# A minibinder on the surface of Brachyspira VSH-1

The binder covered a mostly helical, largely hydrophobic surface of VSH-1, a protein from Brachyspira. Aromatic and aliphatic side chains from several target helices lined this site, with a loop along one edge. Every structure and effect described here was predicted by computer, and none was confirmed by experiment.

The target sequence, possibly a single domain of the protein: MYIYEPDLNYFKSIFTMFDYDNMDLDFIESQLKNYTLQFRKTILNMNYTEPTEENKLPYIAIKNYICYEVARLLTVNFVSNSDLINFIRNESLRLKELAIKDLSAFISGDLSYESVRLDGDIRKP

The starting design, a 67-residue minibinder: SIPLDKYRPFFTPEEMDFLRAAEAKANEWLEEAADGSSSDAERKRYIKDAGYLLAIIYLMIAPYENQ

Computed backbone of the complex, before any changes:
Amino acid sequence: MYIYEPDLNYFKSIFTMFDYDNMDLDFIESQLKNYTLQFRKTILNMNYTEPTEENKLPYIAIKNYICYEVARLLTVNFVSNSDLINFIRNESLRLKELAIKDLSAFISGDLSYESVRLDGDIRKP
Amino acid sequence: SIPLDKYRPFFTPEEMDFLRAAEAKANEWLEEAADGSSSDAERKRYIKDAGYLLAIIYLMIAPYENQ
């Protein structure tokens, strides 16, 4: 598992409101892996090294962005009540906003990767 | 060199600002890597960091690349 790869338990810890007992968990896991490998493919195609903590990459922000994309995909393809859809949408938008904020800090040099890694709340309000 | 403007309909203005800033910074770091005054270690770091930014950009635009 890559340091930026969300697993199913990580995804569930953020999106607690999905009815997982009635969902295709293999599909969710496959989507988490597919988005992770897409990011990794870009790194390898550019002949860059695999991220490590020494590389100062904000890997938690990438992990959270992957979770946002999968949650968005599940919401589009999932027929559920409107209150649940809105709740999932709001949580996924918050996760995306947090990820973009941390990635923006990486670009500007205003935020240490160590800060992002040590802040256990960056994936939740 | 990434045609980011074509992705404008799929992102908020704030997200487009991020994508443009990420590309600009990646290009800046690639230029620093090509500068003859950079050490081997500095050059490798600039290339690595630029590659991560480009990978982030491609992760974000991938759902819309064939639009």

The binder's second helix lay along the target helix running from Lys96 to Ile107. Its third helix reached across the rest of the site, meeting target Phe39, Thr42 and Met46, the loop around Tyr48, and Ile62 and Tyr65. Each step made one or two swaps in the working design, meaning the best variant so far, and was judged against it.

## The third helix and its target neighbours

Step 1 made A21I+A55N. With these swaps in place, the binder was predicted to underperform the starting design. Binder Ala21 had grazed target Ile107, while Ala55, on the third helix, had rested against target Phe39 and Thr42. The variant could not be placed reliably on the target. Either larger side chain may have crowded the interface, but their effects could not be separated, and both were dropped.

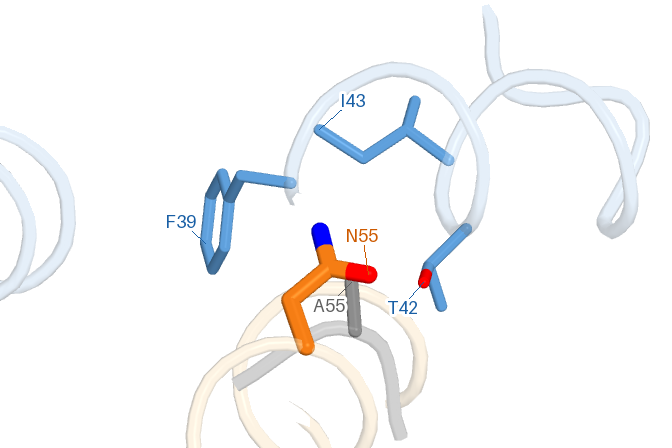
The A55N swap near target Phe39, Thr42 and Ile43, with the old side chain gray, the new one orange and target residues blue, as in all close-ups. Here and below, any dashes link polar atoms that lie close in one sampled model; the text follows the consensus of the predictions, so the two can differ.

Step 2 made K48S+L54I, and there was reason to expect stronger binding. Binder Lys48 had only brushed target Tyr48, whereas the shorter serine settled against it. Binder Ile54 kept the contact that leucine had made with target Met46. A closer fit at the loop or a better-shaped hydrophobic contact could account for the gain. Both swaps entered the working design.

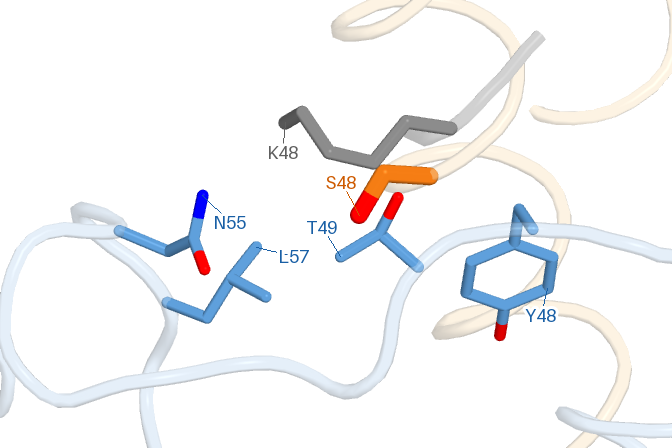
The K48S swap beside target Tyr48, Thr49, Asn55 and Leu57.

Step 3 made L53E, whose predicted effect was much weaker binding. Binder Leu53 had nestled against target Phe106 and Ile107, and with glutamate no dependable arrangement of the complex emerged. Burying a carboxylate among nonpolar groups strips away its water without supplying polar partners, which probably explains the loss. Leucine stayed.

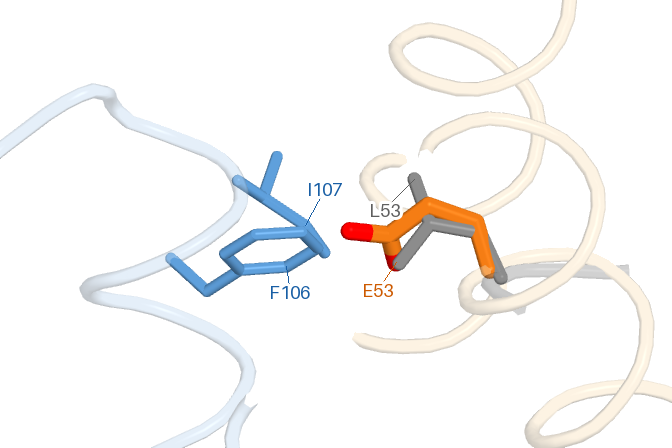
The L53E variant laid onto the earlier design's pose, beside target Phe106 and Ile107.

Step 4 made A62Q, which seemed to do nothing for predicted binding. Binder Ala62 had lightly touched target Gln38, and glutamine made similarly faint contact with target Tyr35 and Gln38. Elsewhere, binder Tyr52 picked up target Ile43. Position 62 appeared peripheral enough to accept a polar side chain without profiting from it, and the working design kept alanine.

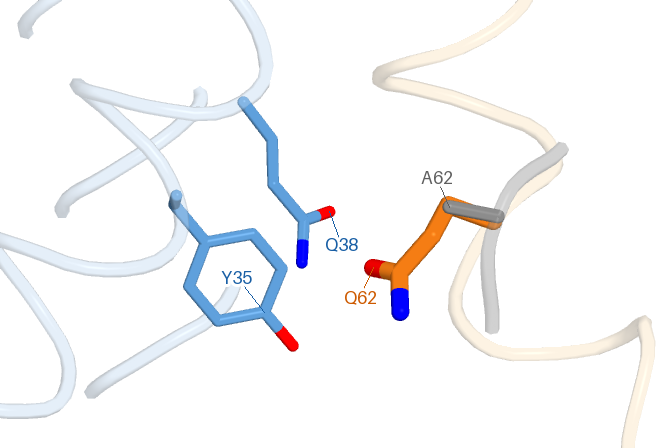
The A62Q swap near target Tyr35 and Gln38.

Step 5 made Y52W+Y58N, with which the binder likely ranked below the working design. Binder Tyr52 had sat among target Phe39, Leu57, Pro58, Tyr59 and Ile62, hydrogen bonding to the backbone of Pro58 and Tyr59. Tryptophan instead met target Tyr4, Phe39, Ile43 and Pro51, without those bonds. Binder Asn58 turned a faint contact with target Thr42 into a hydrogen bond. Losing the Tyr52 interactions may have outweighed that addition, though neither swap was tested alone. Neither was kept.

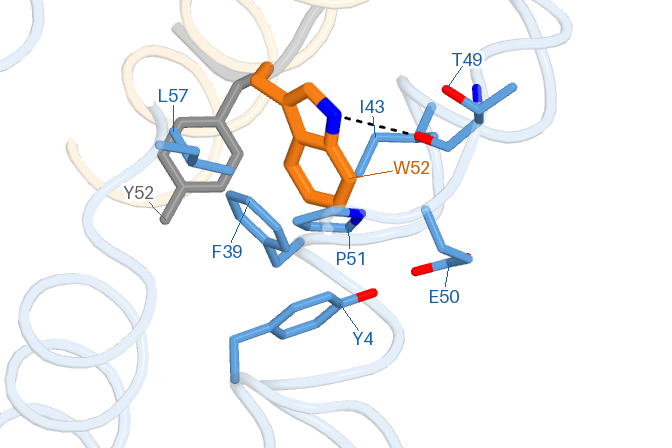
The Y52W swap among target Tyr4, Phe39, Ile43, Pro51 and Leu57.

## Around target Tyr65 and Leu103

Step 6 made F18Q+L59W, and the variant was predicted to fall far short of the working design. Binder Phe18 had covered target Ile100, Leu103, Ser104 and Ile107, while binder Leu59 had leaned on target Tyr65 and Ile66. No trustworthy pose remained. One swap removed a broad nonpolar surface and the other added considerable bulk, so either could have been responsible. The pair was discarded.

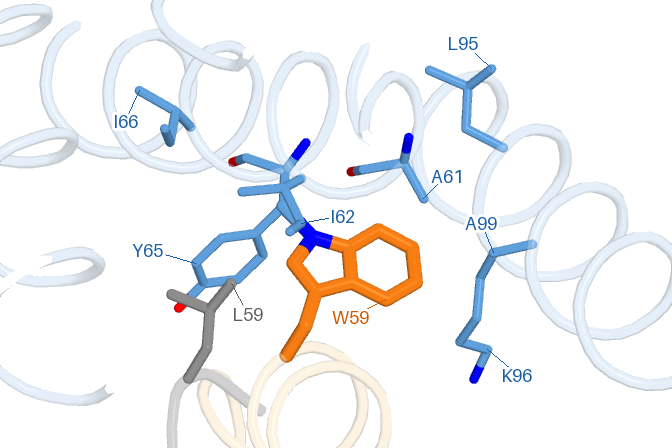
The L59W swap near target Ile62, Tyr65 and Ile66.

Step 7 made I56W, which was expected to give weaker binding. Binder Ile56 had fitted between target Phe39, Ile62 and Leu103. Tryptophan kept those partners and added target Ala61 and Tyr65. New contacts also appeared elsewhere, but binder Phe18 lost target Ser104 and binder Tyr52 lost target Ile62. The large ring may have disturbed its neighbours' fit, a reminder that more contacts need not make a better interface. Isoleucine stayed.

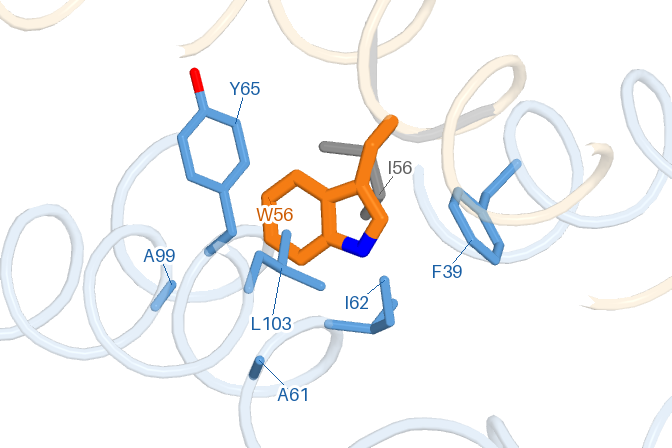
The I56W swap among target Phe39, Ala61, Ile62, Tyr65 and Leu103.

Step 8 made I56R+A62F, whose computed effect was far weaker binding. The binder adopted a different pose, with Arg56 against target Ile100 instead of isoleucine's former partners. Binder Phe62 spread across target Tyr35, Gln38, Phe39, Thr42 and Tyr65. A charge may have been unwelcome in the hydrophobic centre, or the new ring may have encouraged the rearrangement. Neither swap was carried forward.

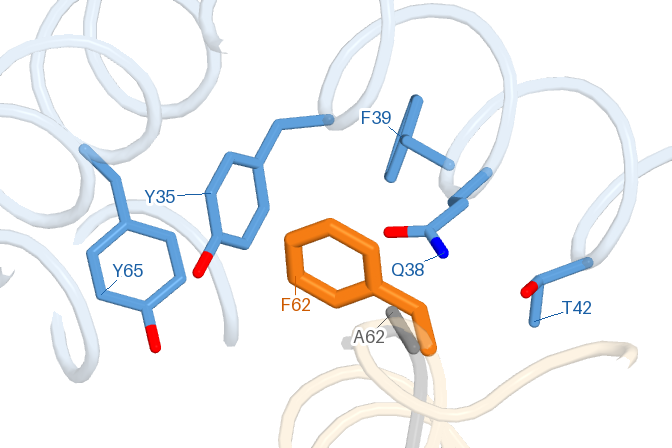
The A62F swap near target Tyr35, Gln38, Phe39, Thr42 and Tyr65, with the old binder laid onto the new pose.

## Along the target helix from Lys96 to Ile107

Step 9 made K25E, which seemed to hurt predicted binding badly. Binder Lys25 had lain against target Ile107, and the variant had no reliable placement. Lysine has a long hydrocarbon stem that can cover a nonpolar neighbour. Glutamate shortened that stem and reversed the charge, either of which may have mattered. Lysine was retained.

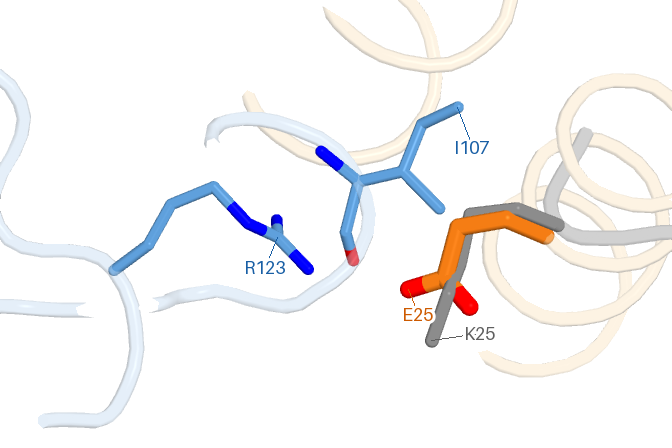
The K25E swap near target Ile107 and Arg123.

Step 10 made E15Y, with which the binder likely ranked far below the working design. Binder Glu15 had formed a salt bridge with target Lys96, and with tyrosine the binder's position became uncertain. A neutral ring cannot reproduce that charge pairing, which plausibly helped to locate this end of the second helix. Glutamate stayed.

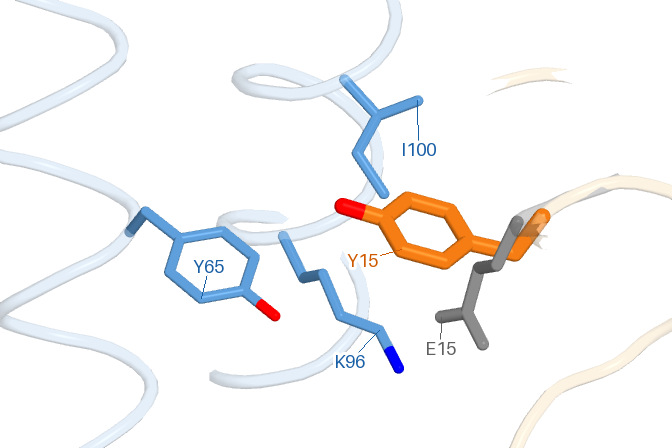
The E15Y variant laid onto the earlier design's pose, near target Tyr65, Lys96 and Ile100.

## Beside target Phe39 and Phe106

Step 11 made A55G. With this swap in place, the binder was predicted to outperform the working design. Binder Ala55 had pressed against target Phe39 and Thr42, which glycine scarcely reached. Binder Ile56 gained target Tyr65, while binder Tyr52 lost its hydrogen bond to target Pro58. Glycine usually costs helix stability, but removing a methyl group here may have let the helix seat more comfortably. That reading also fitted the setback with the larger asparagine in step 1. Gly55 joined the working design.

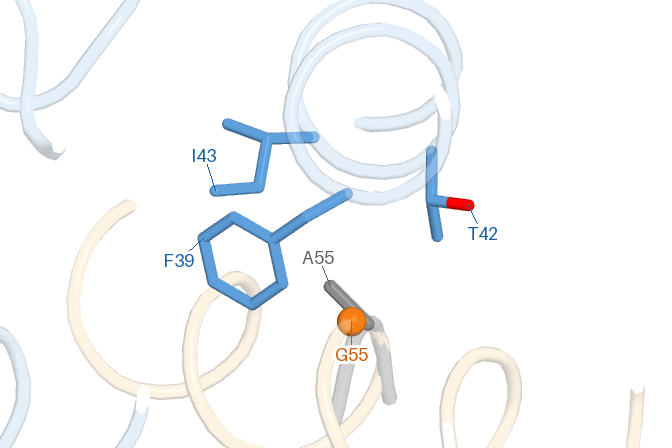
The A55G swap opposite target Phe39, Thr42 and Ile43.

Step 12 made W29Y, which was expected to bring much weaker binding. Binder Trp29 had rested on target Phe106, whereas tyrosine made only glancing contact. Although both are aromatic, the reach and area of tryptophan's double ring were apparently needed here, and it was kept.

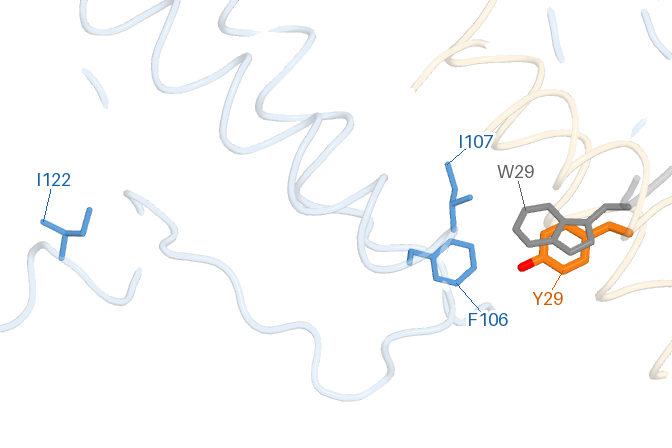
The W29Y swap near target Phe106, Ile107 and Ile122.

## The target loop and Tyr65

Step 13 made S48Y, whose predicted effect was weaker binding. In the working design, binder Ser48 now only skimmed target Pro51. The new tyrosine lay across target Thr49, Glu50, Pro51 and Leu57 and hydrogen bonded to the backbone of target Thr52. These richer contacts did not explain the decline. Serine stayed.

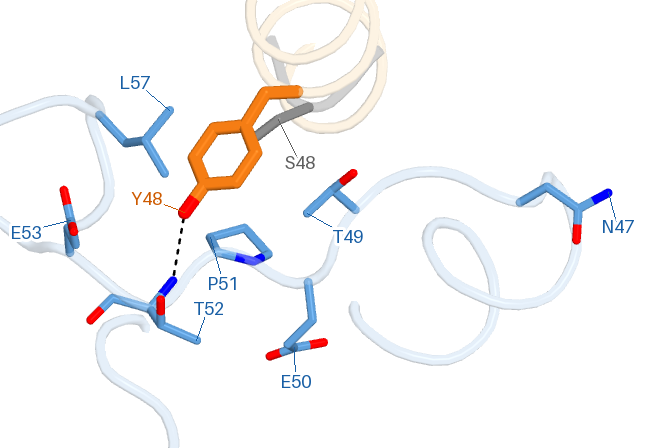
The S48Y swap beside target Thr49, Glu50, Pro51, Thr52 and Leu57.

Step 14 made M60I, which seemed to damage predicted binding severely. Binder Met60 had lain against target Tyr65, and isoleucine left the complex without a credible pose. Methionine is flexible and can mould itself to an aromatic ring, while isoleucine branches close to the backbone. Shape therefore probably mattered beyond hydrophobicity alone, and methionine was retained.

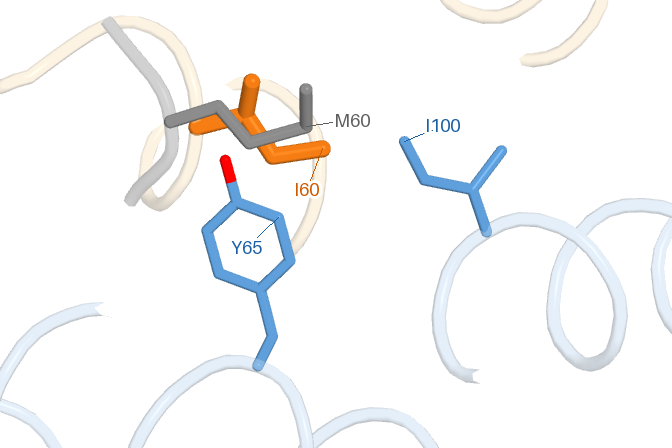
The M60I swap near target Tyr65 and Ile100.

Step 15 made L30R, with which the binder likely ranked above the working design. Binder Leu30 had contacted target Met46. Arginine instead lay against target Tyr48, and binder Ala50 also gained contact with that ring. Arginine's long stem and flat, charged tip both pair well with aromatic rings, which may have suited this edge of the site. Arg30 was carried forward.

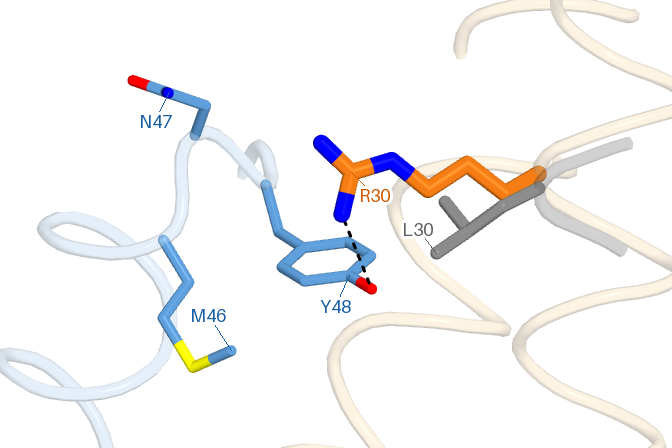
The L30R swap beside target Met46, Asn47 and Tyr48.

## Across the site from target Ile107 to Tyr48

Step 16 made F18V, and the variant was predicted to underperform the working design by a wide margin. Binder Phe18 had spanned target Ile100, Leu103 and Ile107. Valine kept the first two and met target Ser104, but lost Ile107. The pose shifted, adding contacts along that target helix while separating binder Ile56 from target Tyr65. The binder may have moved to fill the space left by the ring, at a cost to its third helix. Phenylalanine stayed.

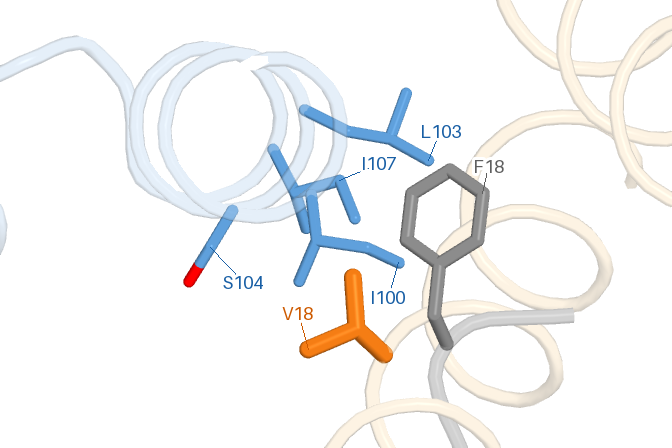
The F18V swap against target Ile100, Leu103, Ser104 and Ile107.

Step 17 made F18G+G51Y, and the expected result was far weaker binding. The pair removed the binder's Phe18 ring and put a large side chain at binder position 51, where glycine had just reached target Ile43 and Tyr48. No convincing placement was found. The result agreed with the other replacements of Phe18, although crowding by the tyrosine could also have contributed. Both swaps were dropped.

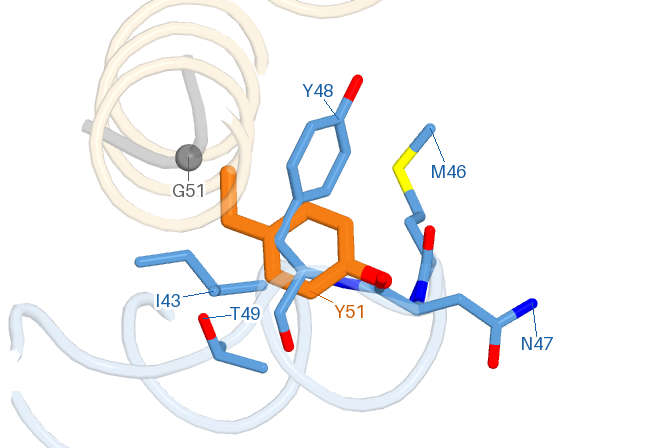
The G51Y swap, with the variant laid onto the earlier design's pose, near target Ile43, Met46 and Tyr48.

Step 18 made A22Y+I54M, whose modelled effect was much weaker binding. Binder Ala22 had grazed target Ile107, whereas tyrosine contacted target Leu103 and Ile107 and hydrogen bonded to the Leu103 backbone. Binder Met54 kept target Met46 but lost Tyr48. As the pose shifted, binder Phe18, Trp29 and Arg30 lost their hold on target Ile107, Phe106 and Tyr48, respectively. The tyrosine may have acted as a wedge, though its role was not isolated. Neither swap was kept.

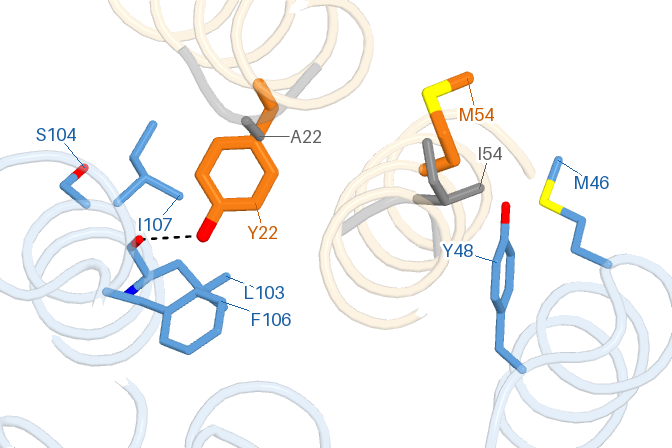
The A22Y+I54M swaps with target Met46, Tyr48, Leu103, Phe106 and Ile107.

Step 19 made R30H+D49L, which seemed to hurt predicted binding greatly. Binder His30 hardly reached target Tyr48, where arginine had rested. Binder Asp49 had contacted target Phe106, but leucine met target Leu57 instead. Despite some new contacts elsewhere, binder Ile56 lost target Ile62 and Tyr65. Either swap might have loosened the central packing, and the working design was left unchanged.

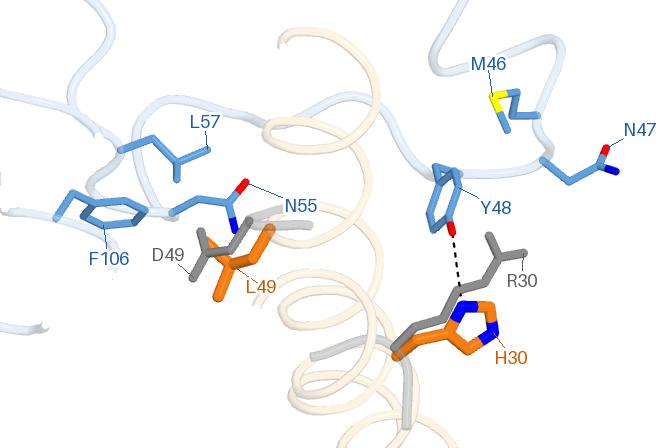
The R30H+D49L swaps near target Met46, Tyr48, Leu57 and Phe106.

## The whole interface

The best design overall carried L30R+K48S+L54I+A55G. It was predicted to bind far better than the starting design, and its interface was modelled with confidence.

Its sequence: SIPLDKYRPFFTPEEMDFLRAAEAKANEWREEAADGSSSDAERKRYISDAGYLIGIIYLMIAPYENQ

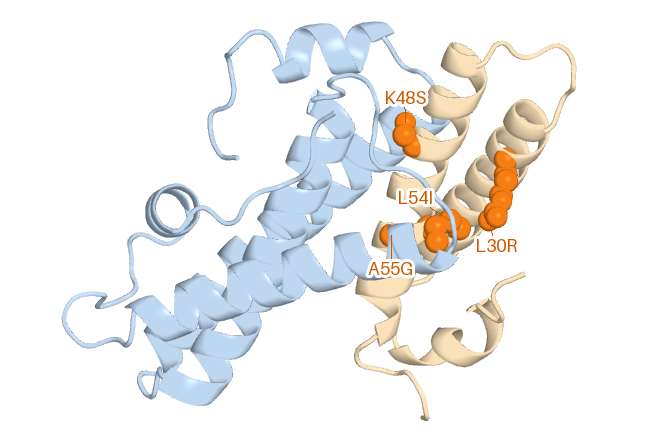
The whole final complex, with the target pale blue, the binder pale orange and the side chains that differ from the start as orange spheres.

On the binder's second helix, the predictions favored an acidic Glu15 opposite target Lys96, an aromatic Phe18 over target Ile100, Leu103 and Ile107, a long Lys25 beside target Ile107, and the broad ring of Trp29 on target Phe106. At binder position 30, they preferred an arginine reaching target Tyr48 to the original leucine.

On the third helix, they favored nonpolar side chains of the appropriate shape: Leu53 against target Phe106 and Ile107, Ile56 among target Ile62, Tyr65 and Leu103, and a flexible Met60 on target Tyr65. Glycine suited binder position 55, and serine fared better than tyrosine at position 48. Binder Asp49, Tyr52, Ile54, Tyr58 and Leu59 also lined the final interface, though the evidence for them came only from paired swaps.

The predictions argued against putting charge into the hydrophobic centre, shrinking the aromatic anchors or removing the salt bridge. They also disfavored extra bulk at binder positions 48 and 56, even when it brought new contacts. What they favored was a binder whose two contacting helices could both sit closely against the target.